# Shaping a nanobody against a phosphoglycerate mutase

The target was a phosphoglycerate mutase from Ktedonobacterales, possibly a single domain of the full protein. The binder was a nanobody of 113 residues.

Target sequence: MRIVVVRHGQDEHGYRGGWSQRGLTEEGKMQSQLLAKHLSNSWQPLKFLISSDLRRARETAEYISQEMELPIHSSPLWREMNNGELAGMPNSLAEQLYPGLFASSLEMDEPYPHGESPRQFFQRITHAFEGLCEKMITLQISSEIIVVTHGGVITILSYFLNGSVWSNKEPAIPTNAASIHEISYQEGKWLFTTQNHIDHLSIKG

Starting nanobody: DVQLVESGGGLVQPGGSLRLSCAASESIAGSGWLAWYRQGPGEQRELVAVIIRDLKTAYADSVKGRFTISRDNAKNMVYLLMSNLRPEDTAVYYCNRNGEDPWGQGTQVTVSS

Predicted complex (target, then binder):
Amino acid sequence: MRIVVVRHGQDEHGYRGGWSQRGLTEEGKMQSQLLAKHLSNSWQPLKFLISSDLRRARETAEYISQEMELPIHSSPLWREMNNGELAGMPNSLAEQLYPGLFASSLEMDEPYPHGESPRQFFQRITHAFEGLCEKMITLQISSEIIVVTHGGVITILSYFLNGSVWSNKEPAIPTNAASIHEISYQEGKWLFTTQNHIDHLSIKG
Amino acid sequence: DVQLVESGGGLVQPGGSLRLSCAASESIAGSGWLAWYRQGPGEQRELVAVIIRDLKTAYADSVKGRFTISRDNAKNMVYLLMSNLRPEDTAVYYCNRNGEDPWGQGTQVTVSS
Repeated sequence: MRIVVVRHGQDEHGYRGGWSQRGLTEEGKMQSQLLAKHLSNSWQPLKFLISSDLRRARETAEYISQEMELPIHSSPLWREMNNGELAGMPNSLAEQLYPGLFASSLEMDEPYPHGESPRQFFQRITHAFEGLCEKMITLQISSEIIVVTHGGVITILSYFLNGSVWSNKEPAIPTNAASIHEISYQEGKWLFTTQNHIDHLSIKG
Repeated sequence: DVQLVESGGGLVQPGGSLRLSCAASESIAGSGWLAWYRQGPGEQRELVAVIIRDLKTAYADSVKGRFTISRDNAKNMVYLLMSNLRPEDTAVYYCNRNGEDPWGQGTQVTVSS
């Protein structure tokens, strides 16, 4: 049993992310094509494709879906942290309207304006992941599950599966655009076996 | 999806004023940021003014002190009052939520002597 978590391709710099609906850059589209080709060369026979429904993740998943002929199962459960009114806002404007407001500046139960708190984000992601894992075990699924999602989600999963305490004050882990992070079920536990793999993004002559 | 329809553009002399209106198809009382953008010939769309739910505003440096954004949640309207207009303010003006698709047709503002 293996869950392959991927971060979406590159989106525009200079903007707040979260629940932004900004799409992929041209580089992000190229990264998504390379990612899709790499995933199609996997030895695992059957695959399911799950994606955050935010545009940048869905656009990345569309390249995977086309390459591998897999339907996309969209879910808002796999979205980045809901930054409410800051979603997609230019960085300079966000600083002007909400000086110093970042995920790291919130208390654990303090939500973004019209968004979610760090605790709500953590609970949403861990519940989504545990629900997926329970389904895979209960149904004895030996296939590969691909999840297209976001950097904050992967950071939470890394802390959660490592048994470390996560908070919005803890360092994020490296998650390059279109990076691959593999989670395997071994000896009754789910654990990362690969993190931030980007070799597929190197074009060879 | 929310549709936003711009109106109130026209031809005006330098130093003149116009008030642009943006009618939304759904309630704008909720979350998100509302903005006016403009796009001159051959140019990229430029953010001009922003208003958020609690009525805080922000402006591009090129329009500060001359333009005023406002919103009327009860009427589902966003406004841009443009004063002391200059030829460089000539553009198609767009109203938008969160900087995201869809975009309306816009309304043409032409400042010419």

The site on the target combined loop residues (W19 to R22, G84, E85, A87 to P90, Y98 and H114) with helical ones (R55, L93, Q96 and L97). Numbering runs sequentially along each chain and follows no antibody scheme.

All structures and outcomes here were computed, and none rests on a binding measurement. Each mutant was made from, and compared with, the best design up to that point, called the reference.

## The acidic residues of CDR3

The D101E swap lengthened a binder aspartate that formed a salt bridge with target R55. It was predicted to be binding-neutral and was not kept. The glutamate held no lasting contact with the target, which suggested that the bridge contributed little overall.

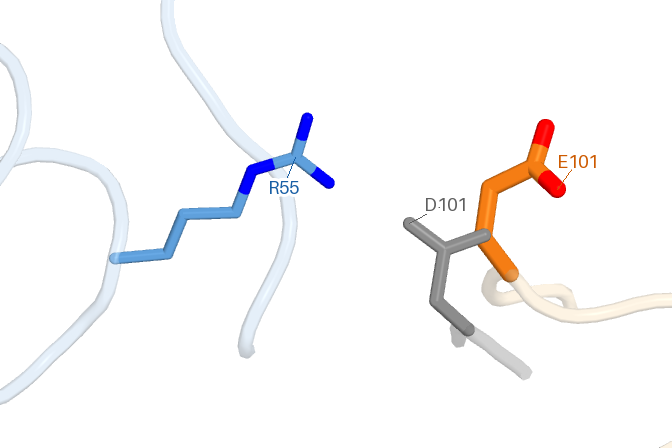
The D101E swap near target R55, with the old side chain in gray, the new one in orange and target residues in blue. These views use one predicted model apiece and draw its polar contacts as dashes; the text goes by what most predictions agree on, which may be fewer bonds.

Next door, binder E100 lay against target Q21 and hydrogen-bonded to its backbone. The mutant carrying E100Q was a weaker predicted hit than the reference. It could not be placed reliably on the target, so it was unclear why an amide of nearly the same shape fared worse.

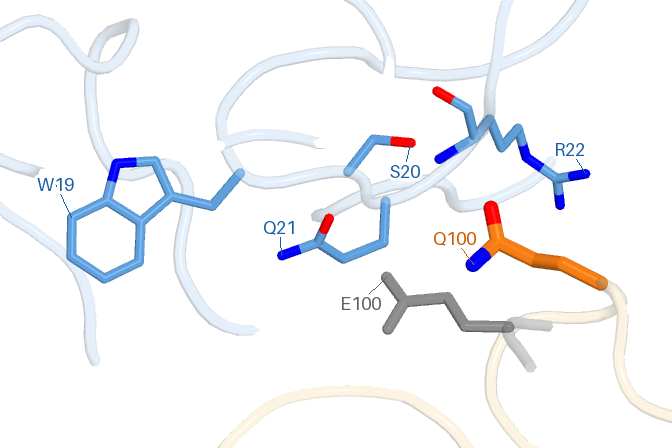
The E100Q swap beside target W19, S20, Q21 and R22.

## CDR1 and the loop around A87

Binder W33 rested on target G88, M89 and P90 and hydrogen-bonded to the backbone of A87. With W33N in place, the binder was predicted to underperform the reference by a wide margin. No dependable binding geometry emerged. Asparagine can donate a hydrogen bond, but it probably lacked the reach and surface of the indole ring.

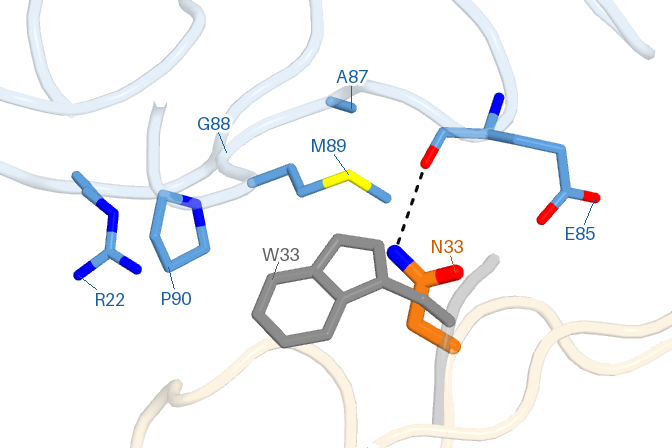
The W33N swap at target A87, G88, M89 and P90.

W33F replaced the same tryptophan, spread across that target loop, with another aromatic residue. Upon this swap, the modelled complex formed far less readily, and its arrangement was again uncertain. Phenylalanine has a smaller ring and no side-chain donor, so aromatic character alone seemed insufficient.

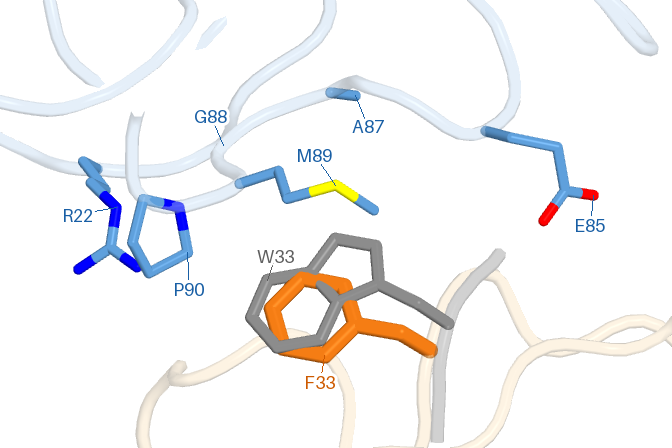
The W33F swap with target E85 and A87 to P90.

## Light contacts in CDR2 and CDR1

In CDR2, binder K56 only grazed target L97, and K56L made this position hydrophobic. The swap was a large predicted loss for binding, and the mutant's position on the target was unresolved. The lysine's faint contact did not explain an effect of this size.

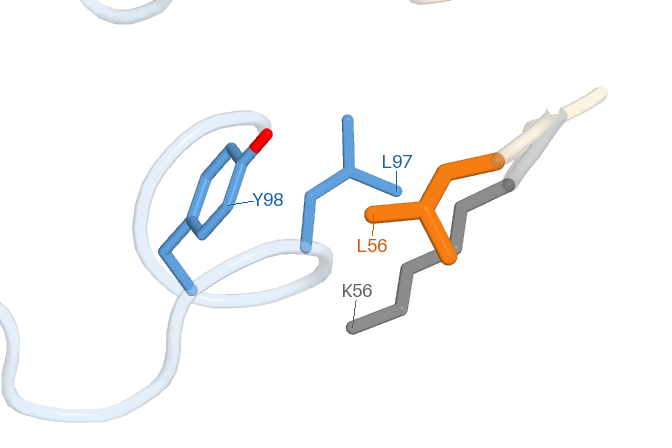
The K56L swap near target L97 and Y98.

In CDR1, binder G32 just brushed target E85. The G32R mutant, which brought a positive charge near that glutamate, was a weaker predicted hit than the reference. It settled into no reliable orientation. The position may have needed glycine's small size or backbone freedom more than an opposite charge.

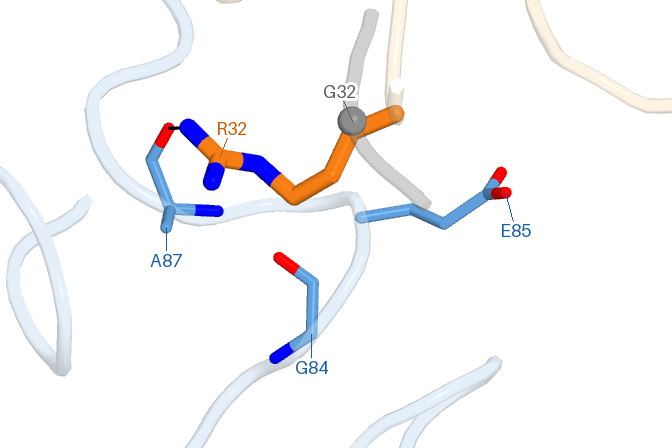
The G32R swap near target G84, E85 and A87.

## CDR2 among E85, Y98 and H114

Binder I52 sat against target Y98. With I52L in place, the binder was predicted to match the reference, so the starting design stayed. Leucine touched both L97 and Y98, but the wider hydrophobic contact apparently brought no net benefit.

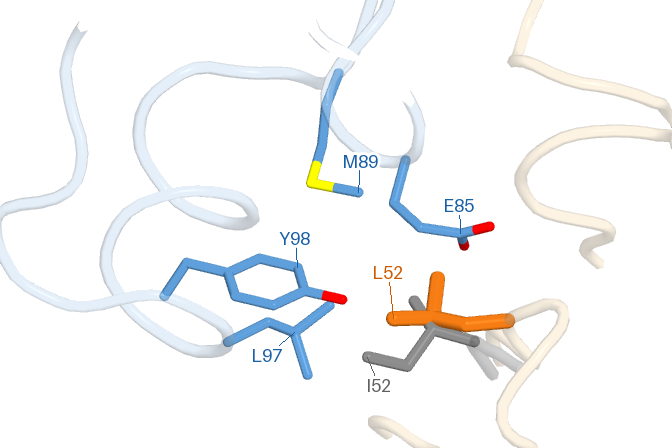
The I52L swap among target E85, M89, L97 and Y98.

Binder R53 hydrogen-bonded to target E85 through its own backbone, and it both leaned on and hydrogen-bonded to target H114. Upon R53T, the modelled complex formed more readily, and this mutant became the reference. The threonine itself made no persistent target contact, but binder I52 now pressed against E85 and binder K56 against Y98. Removing the long, flexible arginine may have let the rest of CDR2 seat better.

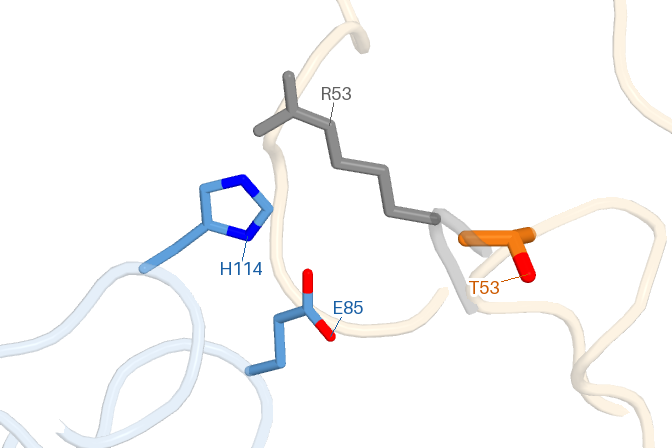
The R53T swap beside target E85 and H114.

I52L was then tested on the R53T background, where the isoleucine lay against target E85. It was again binding-neutral in the prediction and was set aside. Leucine contacted L97 and Y98, while binder T53 moved against E85 and hydrogen-bonded to it through both backbone and side chain. Binder K56 lost its contact with Y98, so the gains and losses may have cancelled.

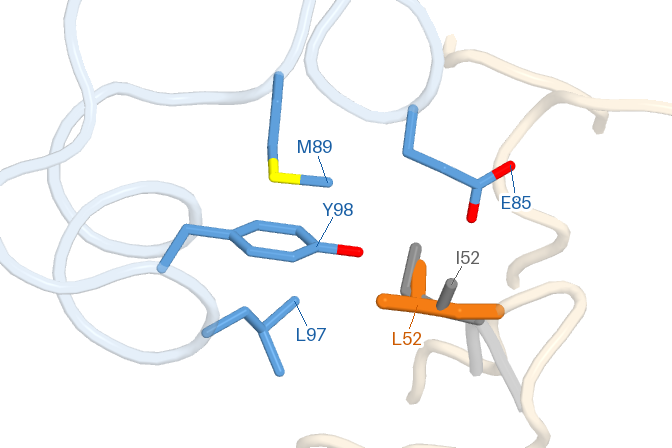
The I52L swap on the R53T background, with target E85, M89, L97 and Y98.

I52T replaced that isoleucine, still resting on target E85, with a smaller, polar residue. The mutant was a stronger predicted hit, and R53T+I52T became the reference. T52 only skimmed target E85, M89, L97 and Y98, while binder T53 gained backbone and side-chain hydrogen bonds to E85.

Leucine had allowed those bonds too, without any improvement, so they were unlikely to be the whole explanation. A compact, polar side chain probably suited the space beside the charged E85 better than either hydrophobic one.

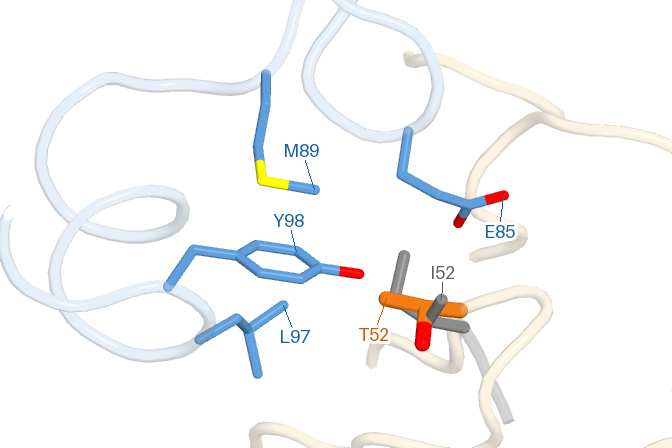
The I52T swap among target E85, M89, L97 and Y98.

In this reference, binder D54 hydrogen-bonded to target H114. With D54Q in place, the binder was predicted to underperform the reference. The glutamine made only glancing contact with E85, Y98 and H114. Binder T53 picked up a hydrogen bond to H114 and closer contact with E85, apparently without making up the difference. The short carboxylate was probably the better partner for the histidine.

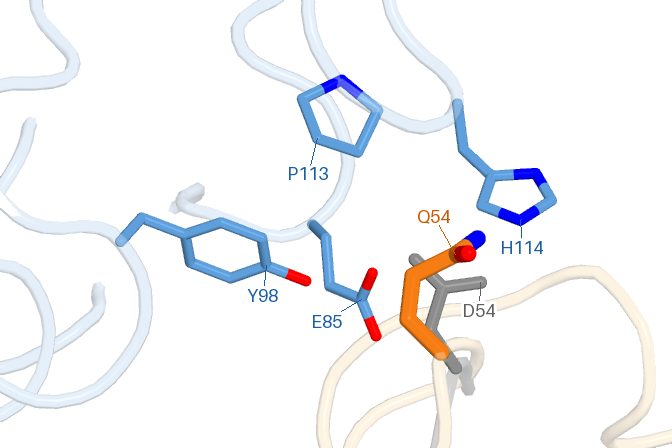
The D54Q swap near target E85, Y98, P113 and H114.

## CDR3 and CDR1 along the Q21 and A87 loops

E100N placed a short amide where the binder's glutamate still touched target Q21 and hydrogen-bonded to its backbone. Upon this swap, the modelled complex formed about as readily, and the reference was unchanged. Asparagine stayed against Q21 without the hydrogen bond, and binder W33 lost a contact with target L93. Neither the charge nor the bond seemed essential here, which left the result for glutamine, on an earlier background, unexplained.

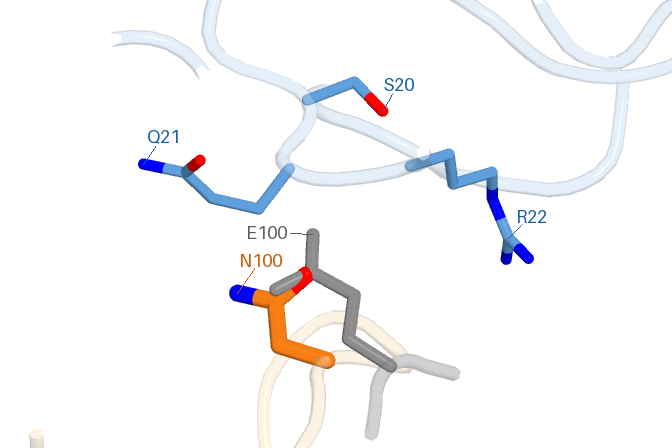
The E100N swap beside target S20, Q21 and R22.

In the reference, binder W33 hydrogen-bonded to the backbone of target A87 and lay on M89, P90 and L93. W33Y was a predicted loss for binding. Tyrosine kept M89 and P90 but gave up L93 and the bond to A87. Together with the asparagine and phenylalanine mutants, this suggested that the loop needed both the breadth of the indole and the placement of its NH group.

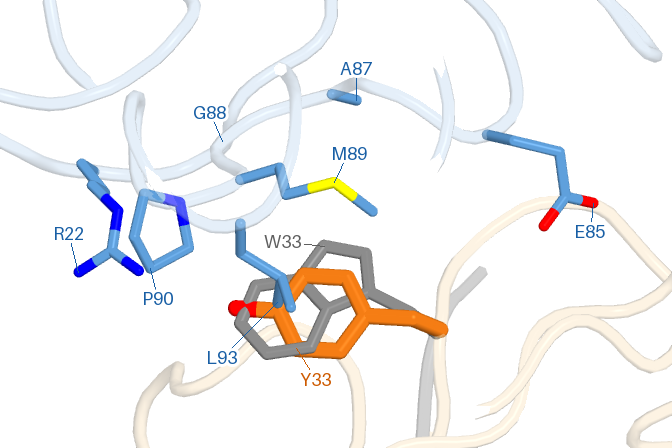
The W33Y swap at target A87, M89, P90 and L93.

In CDR3, binder N98 came only into light contact with target R22, A87 and G88. The N98R mutant was a stronger predicted hit and became the reference. The backbone of R98 hydrogen-bonded to target R22, and its side chain reached the backbone of target G84. Binder W33 lost its contact with L93, as did binder K56 with L97. Arginine's long reach and its ability to donate to a backbone carbonyl probably outweighed those losses.

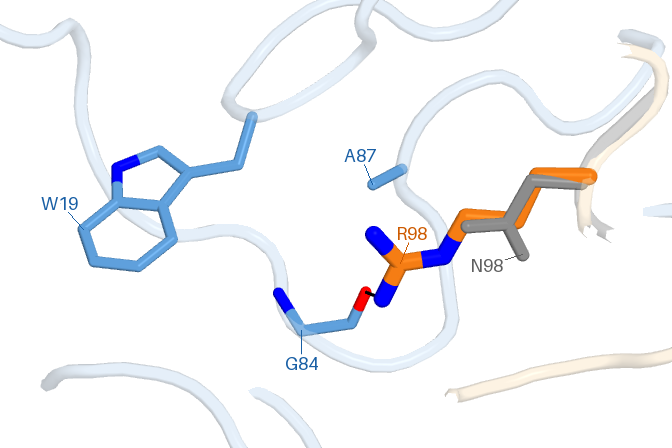
The N98R swap near target W19, G84 and A87.

Binder G32 still lay at the fringe of target E85. With G32P in place, the binder was predicted to underperform the reference. Proline only brushed G84 and E85. Since arginine had also done worse, the likely need was for a residue that added no bulk and left the CDR1 backbone unconstrained.

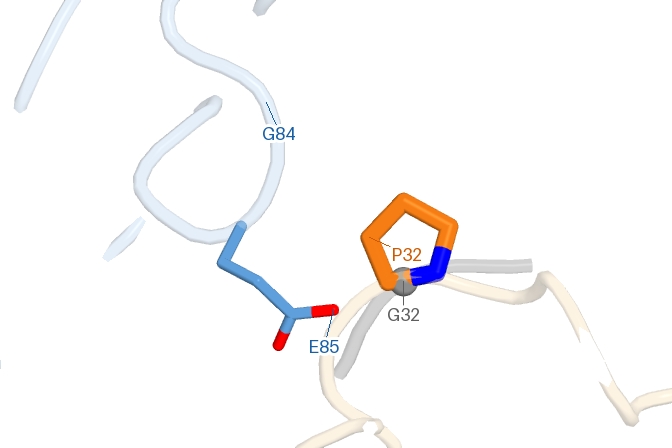
The G32P swap beside target G84 and E85.

## The assembled interface

The best design was I52T+R53T+N98R. It was predicted to bind far better than the starting nanobody, and its interface was modelled with confidence.

Final nanobody: DVQLVESGGGLVQPGGSLRLSCAASESIAGSGWLAWYRQGPGEQRELVAVITTDLKTAYADSVKGRFTISRDNAKNMVYLLMSNLRPEDTAVYYCNRRGEDPWGQGTQVTVSS

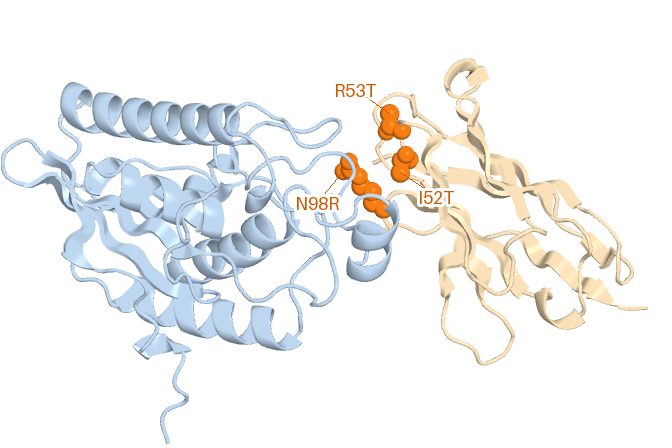
The whole final complex, with the target in pale blue, the binder in pale orange and the side chains that differ from the start as orange spheres.

## What this target asks of a binder

The predictions favored tryptophan at binder position 33, covering target G88 to P90 and bonding to the A87 backbone, with glycine before it at 32. In CDR2, they favored small, polar threonines at 52 and 53, with T53 bonding to target E85 and resting on H114. They also favored aspartate at 54 for H114 and lysine at 56, which lay against Y98. Binder V50 and A58 supplied nonpolar contacts to target L93 and L97, although neither was varied.

In CDR3, the predictions favored arginine at 98, linking target R22 and G84. Binder E100 engaged Q21 and D101 paired with R55, but these positions tolerated asparagine and glutamate, respectively.

The swaps to avoid, by the same predictions, were smaller residues at 33, arginine or proline at 32, leucine at 56, and glutamine at 54 or 100. Overall, the models favored a broad indole on the target's A87 loop, compact polar CDR2 side chains around E85 and H114, and a long hydrogen-bond donor reaching G84.